# A minibinder against a cyanobacterial chromosome segregation ATPase

Our starting design is a three-helix minibinder of 63 residues: SIEEEIARKKGEIMSLYLKIVEKYPDASSSFAEAVISSIDKLEESQDLEIADEIISVLEKYLQ

It sits against a chromosome segregation ATPase from Cyanophyceae, possibly a single domain of it: MVQYTLAQSPEIILTVSGKDSAKAREKAMDQLMELMDAGKLPTELEEGFGPQQLIEIKEPATDTTSGEDAITQAVQILSNLATLKLKVQESRNEALEIRKAVDVLFSDNSVTEEEITRLKEGFKVLKNFAQANLRFQEARTKAEQAREVLDQALKSPDK

Modelled complex:
């Protein structure tokens, strides 16, 4: 979310999705024009007023998250968790194939150059599996935190 | 089947979203995008457990 104000009427706050951009400023101008048409602006806009005249309000990090921000974050984090869980499952299947290749080292004394090369690439696969597990565990923790943030936001409801 | 259960849960998520928008008419496009993205990710993953978690947080918000 990005917020804009006007120098002439700083009490007017325009909130639009996304980051500061020409598109976001265009949407904010549409909201401003609606306020003007409804007679809710205290003063007339200056001639030549346009998207460039909007002043971005850079919010500092707040101590509390709004209810809408909390539910949006919770849904986003849970959606990402689903993707990471799938990646762990796929990486596990690859890792299990490499485990079979490692068993060759213990079955006889003869190892070919092809087997050594396969094992070198196999350790990359095992590393990727470990990393996918780590990322999944981190995402699970963030999902638990997102649930807690939502619970806190709902105890102190605001708009 | 898992596919049938996922389809039912995706429908439930959309139903909850619509009720939330009725209750909170100024809901942002970011929330809508998050809900739509969750539907796509559940179609890909077929993960019933996470679908239930998404339903749970939406139900809590609707209370």

All the structures and binding effects here are computed, and none has been tested experimentally.

The binder lays helices 2 and 3 against a helical face of the target. Its F31, I50, I54, V57, L58 and Y61 cover a hydrophobic strip that includes target I71, L78, L150 and L154. Around that strip, binder D47 and E49 pair with target K85, binder E53 with target R140, and binder K60 with target D151. Each mutant is built on the best design so far, which we call the template.

## Along helix 3

We begin with I to V at position 50 and E to K at position 53. When these are introduced, the predicted complex is far weaker. In the template, I50 rests on target L78, L81 and A82, and E53 forms a salt bridge with target R140. The mutant cannot be placed reliably. Valine may cover too little, or lysine may repel the arginine, but we cannot separate the two.

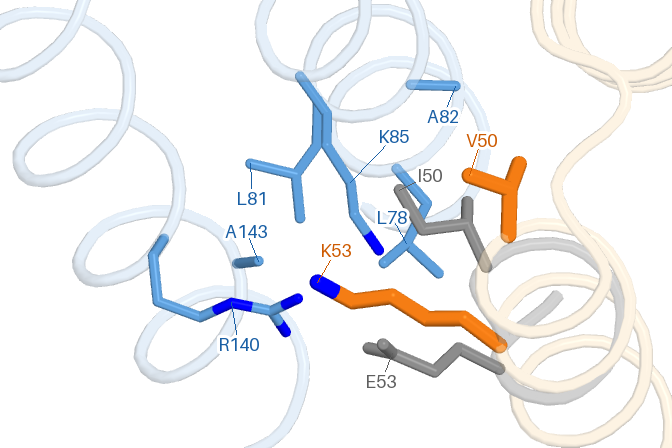
I to V at position 50 and E to K at position 53, overlaid on the template's pose, with old side chains gray, new ones orange, and target residues including L78 and R140 blue. The close-ups each come from a single predicted structure, whose polar contacts are dashed; the description keeps to bonds found in a majority of the models.

Next is Y to M at position 61, which is predicted to reduce binding sharply. The tyrosine lies against target G67, I71 and L154, and with methionine no dependable arrangement emerges. A flexible chain is probably a poor substitute for a broad ring here.

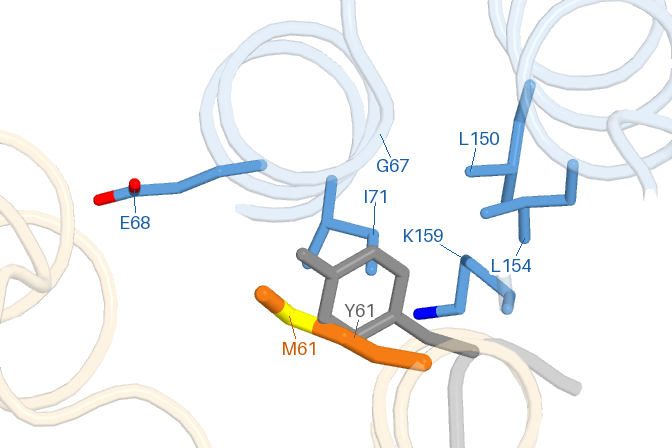
Y to M at position 61, with target G67, I71 and L154.

## Beside target T72 and V75

S to K at position 30 is modelled as an affinity-reducing edit. Serine and lysine both only graze target T72, so the contacts do not explain the loss.

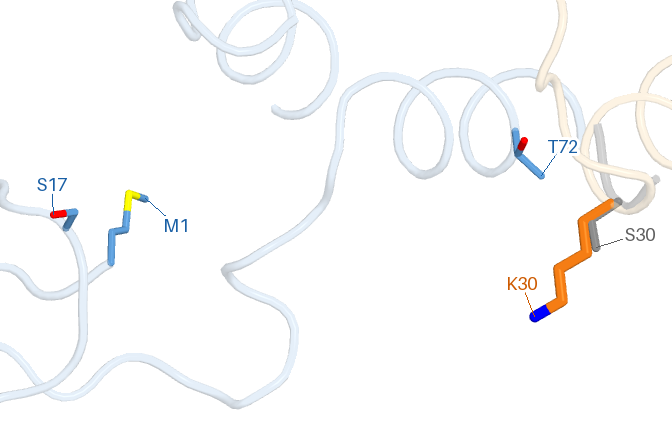
S to K at position 30, with target M1, S17 and T72.

When V to Y at position 35 is introduced, the computed complex is much weaker. The valine just brushes target V75, and the mutant's placement is uncertain. There may be no room for a large ring.

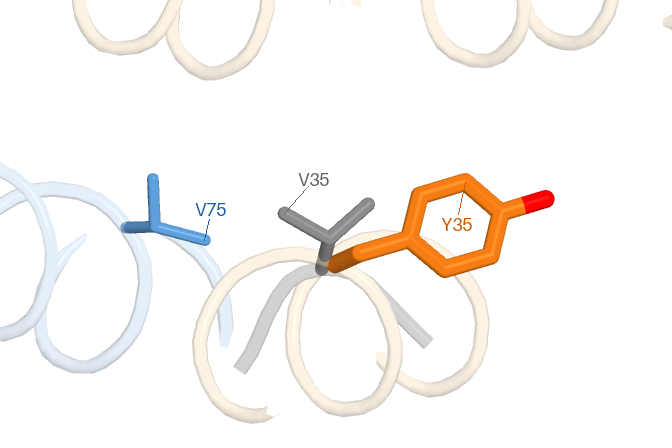
V to Y at position 35, overlaid on the template's pose beside target V75.

## Around target R147 and I71

Now take S to E at position 56. Its predicted effect is to improve binding. The serine's hydrogen bond to target R147 becomes a salt bridge, and binder E53 now pairs with that arginine too. A negative charge seems to suit R147 better than a neutral hydroxyl does. This mutant becomes the template.

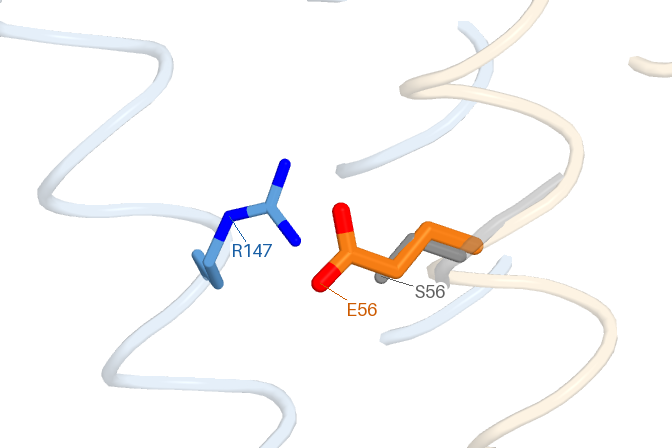
S to E at position 56, with target R147.

F to W at position 31, together with Y to G at position 61, is expected to be strongly affinity-reducing. Both original rings touch target I71, with F31 also reaching target E68 and Y61 reaching target G67 and L154. The mutant finds no convincing fit. Tryptophan may crowd the site, while glycine removes a side chain and may loosen the helix. Either could be responsible.

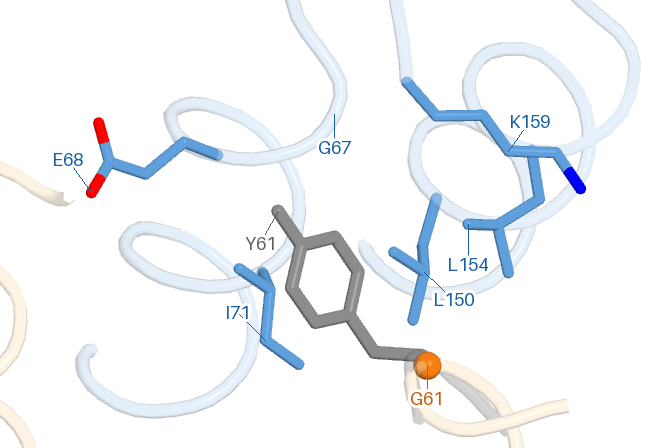
Y to G at position 61, overlaid on the template's pose near target G67, I71 and L154.

## Helix 1 and the region around target K85 and S79

When we introduce V to L at position 21, the modelled complex is weaker. Neither side chain keeps a steady contact with the target, so the interface offers no explanation. The larger leucine might disturb the binder's own packing.

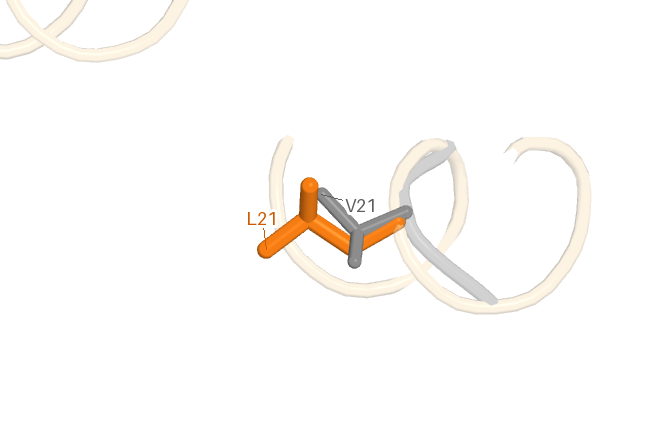
V to L at position 21, with no target residue near enough to draw.

What does D to E at position 47 do? It greatly reduces predicted binding. The aspartate sits in a loop, leaning on target K85 and forming a salt bridge with it, while the mutant has no trustworthy placement. Since the charge is unchanged, side-chain length or loop geometry probably matters.

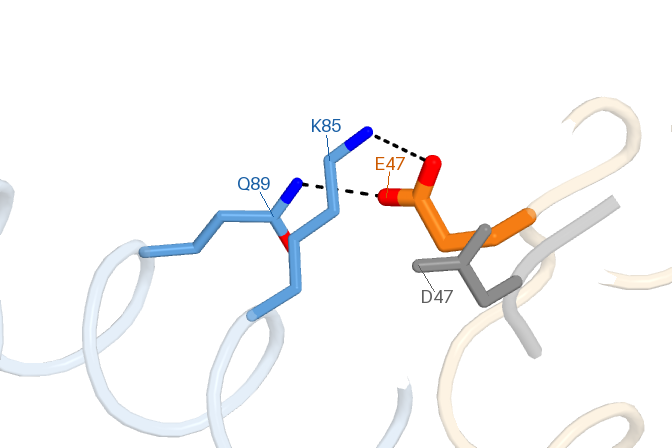
D to E at position 47, with target K85 and Q89.

L to K at position 18, combined with K to R at position 41, is computed to be affinity-enhancing. Position 18 has no lasting target contact before or after, and arginine lies against target S79 as lysine did. Elsewhere, binder F31 gains target T72, binder Y61 gains target E68, and binder K60 is no longer close to the like charge of target R147. The binder may be settling more comfortably, though neither edit can take the credit alone. Both go into the template.

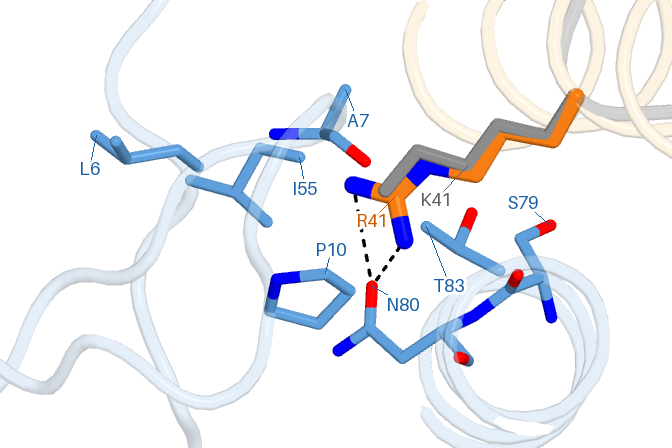
K to R at position 41, with the old binder overlaid on the new pose near target S79, N80 and T83.

## Around target L78 and S79

When E to Q at position 53 is introduced, the predicted complex is about as tight as before. Glutamine keeps the contact with target L78 but gives up the salt bridges to target R140 and R147. Those bridges appear dispensable in this template, perhaps because binder E56 also serves R147. The template keeps E53.

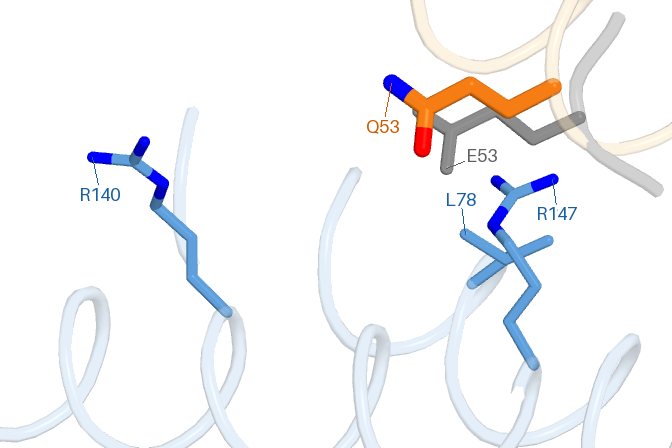
E to Q at position 53, with target L78, R140 and R147.

S to E at position 37 does essentially nothing to modelled binding. Either residue only skims target S79, so the new charge apparently finds no partner. Binder F31 loses target T72 and binder K60 comes near target R147 again, with no clear net cost. We keep the serine.

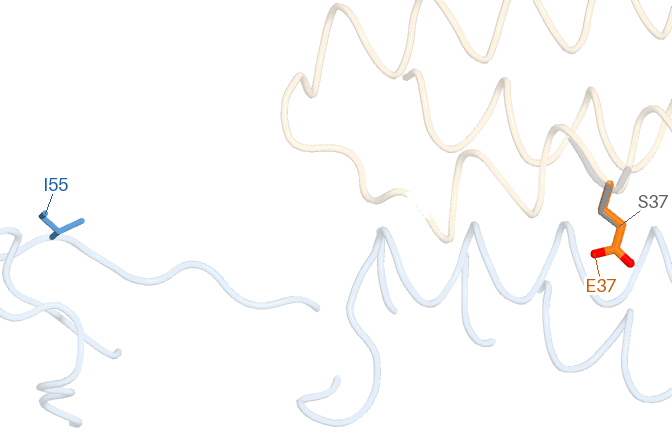
S to E at position 37, with target I55.

R to Y at position 41 is predicted to be a strongly affinity-reducing edit. Arginine lies along target S79, whereas the tyrosine mutant cannot be positioned with confidence. Lysine and arginine both fit here, which suggests a preference for a long, flexible, positive side chain.

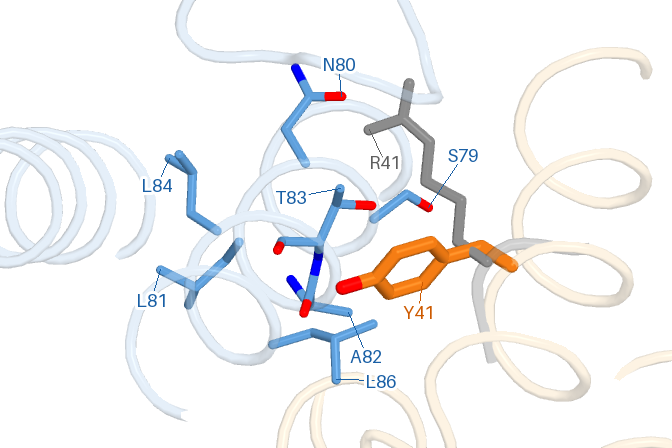
R to Y at position 41, overlaid on the template's pose near target S79, A82 and T83.

## Across helices 2 and 3

With S to Y at position 30, the computed complex is far weaker. Serine has only a glancing contact with target T72, and the mutant's pose is unresolved. Since lysine also lost ground here, a small residue seems preferred, although the contacts do not show why.

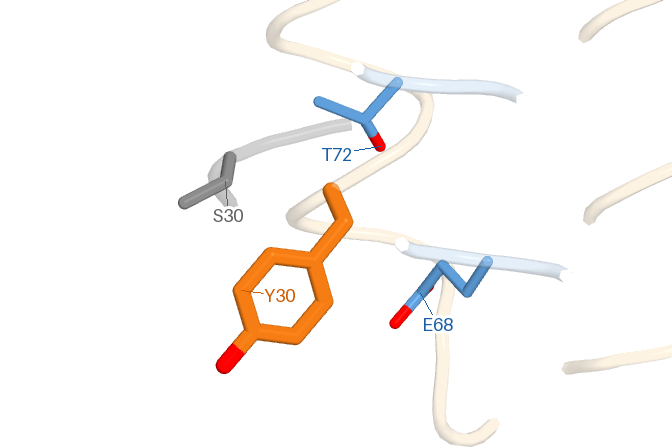
S to Y at position 30, overlaid on the template's pose near target E68 and T72.

Next come S to T at position 38 and L to Y at position 58, which together cut predicted binding steeply. S38 lightly touches target V75 and S79, and L58 rests on target I71. No reliable complex emerges for the mutant. Both edits add bulk, so crowding at either site is plausible.

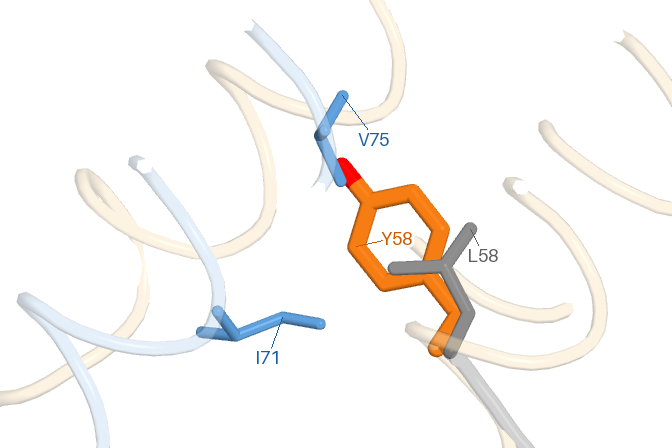
L to Y at position 58, overlaid on the template's pose near target I71 and V75.

A to I at position 34, paired with S to F at position 45, brings a large loss of modelled affinity. A34 nestles against target V75 and Q76, and S45 against target A82. How the mutant would sit is unclear. Either larger side chain could hold helix 2 away from the target.

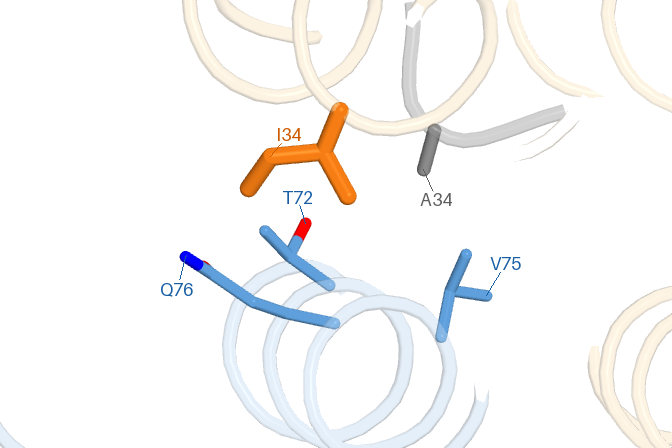
A to I at position 34, with target T72, V75 and Q76.

When R to E at position 41 is introduced, the complex is expected to be much weaker. Arginine's contact is with target S79, and glutamate yields no credible pose. This again suggests a preference for a long, positive side chain, though contact with a neutral serine does not explain why charge should matter.

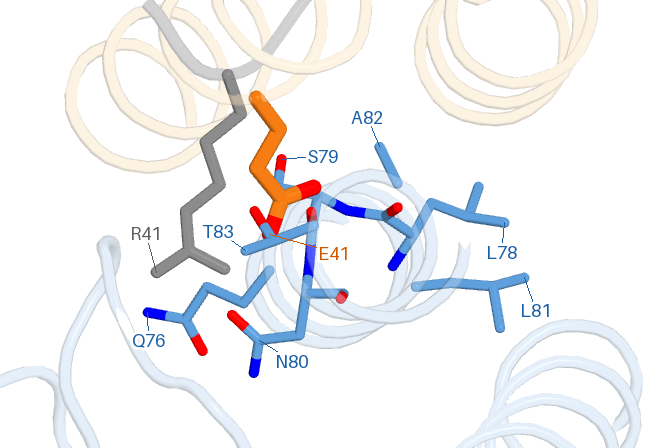
R to E at position 41, overlaid on the template's pose near target S79, N80 and T83.

Now consider K to F at position 60, which reduces computed binding by a wide margin. Phenylalanine still touches target L154 but cannot form lysine's salt bridge with target D151. Binder E53 also loses its bridges to target R140 and R147, and binder V57 trades target L78 for A74. The lysine may help hold helix 3 in position.

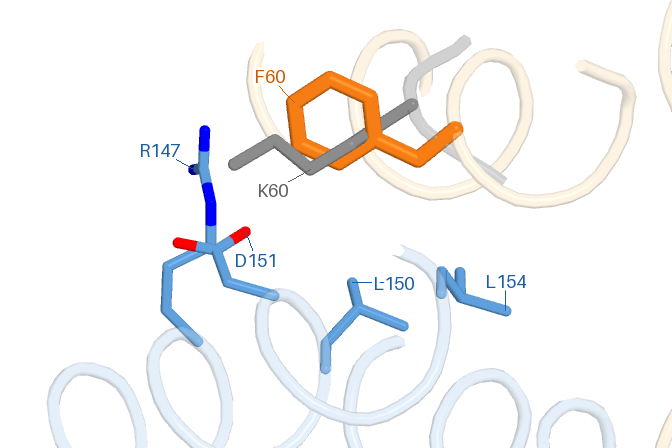
K to F at position 60, with target R147, L150, D151 and L154.

## The whole interface

The best design carries S to E at position 56, L to K at position 18 and K to R at position 41, and is predicted to bind far better than the start. Here is its sequence: SIEEEIARKKGEIMSLYKKIVEKYPDASSSFAEAVISSIDRLEESQDLEIADEIIEVLEKYLQ

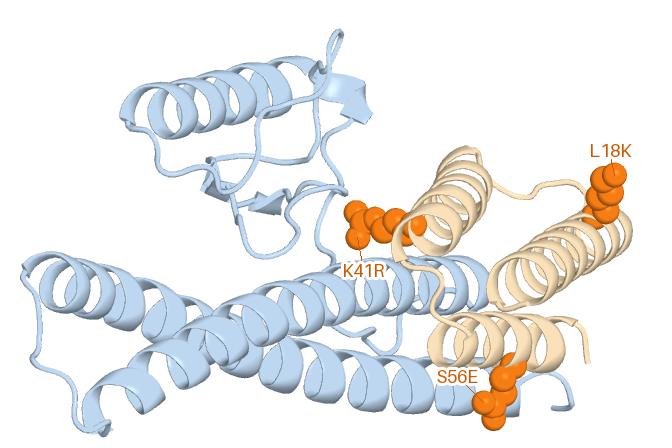
The final complex, with the target pale blue, the binder pale orange, and side chains that differ from the start as orange spheres.

So what does this target want? The predictions favor a hydrophobic center, with binder I50, I54, V57 and L58 over the target strip around I71 and L78, and aromatic rings at binder positions 31 and 61. Of these, only Y61 is tested on its own. Small binder residues A34 and S45 sit close to the target, and binder S28 hydrogen-bonds to target E68.

At the rim, the predictions favor matched charges: binder D47, alongside E49, for target K85, binder E56 for target R147, and binder K60 for target D151. Binder position 41 suits arginine or lysine, while position 53 accepts glutamate or glutamine, and position 37 serine or glutamate.

They argue against larger residues at binder positions 21, 30 and 35, a longer acid at 47, tyrosine or glutamate at 41, phenylalanine at 60, and losing the ring at 61. Added bulk at 34 and 45, or at 38 and 58, is also disfavored, though we see those edits only in pairs.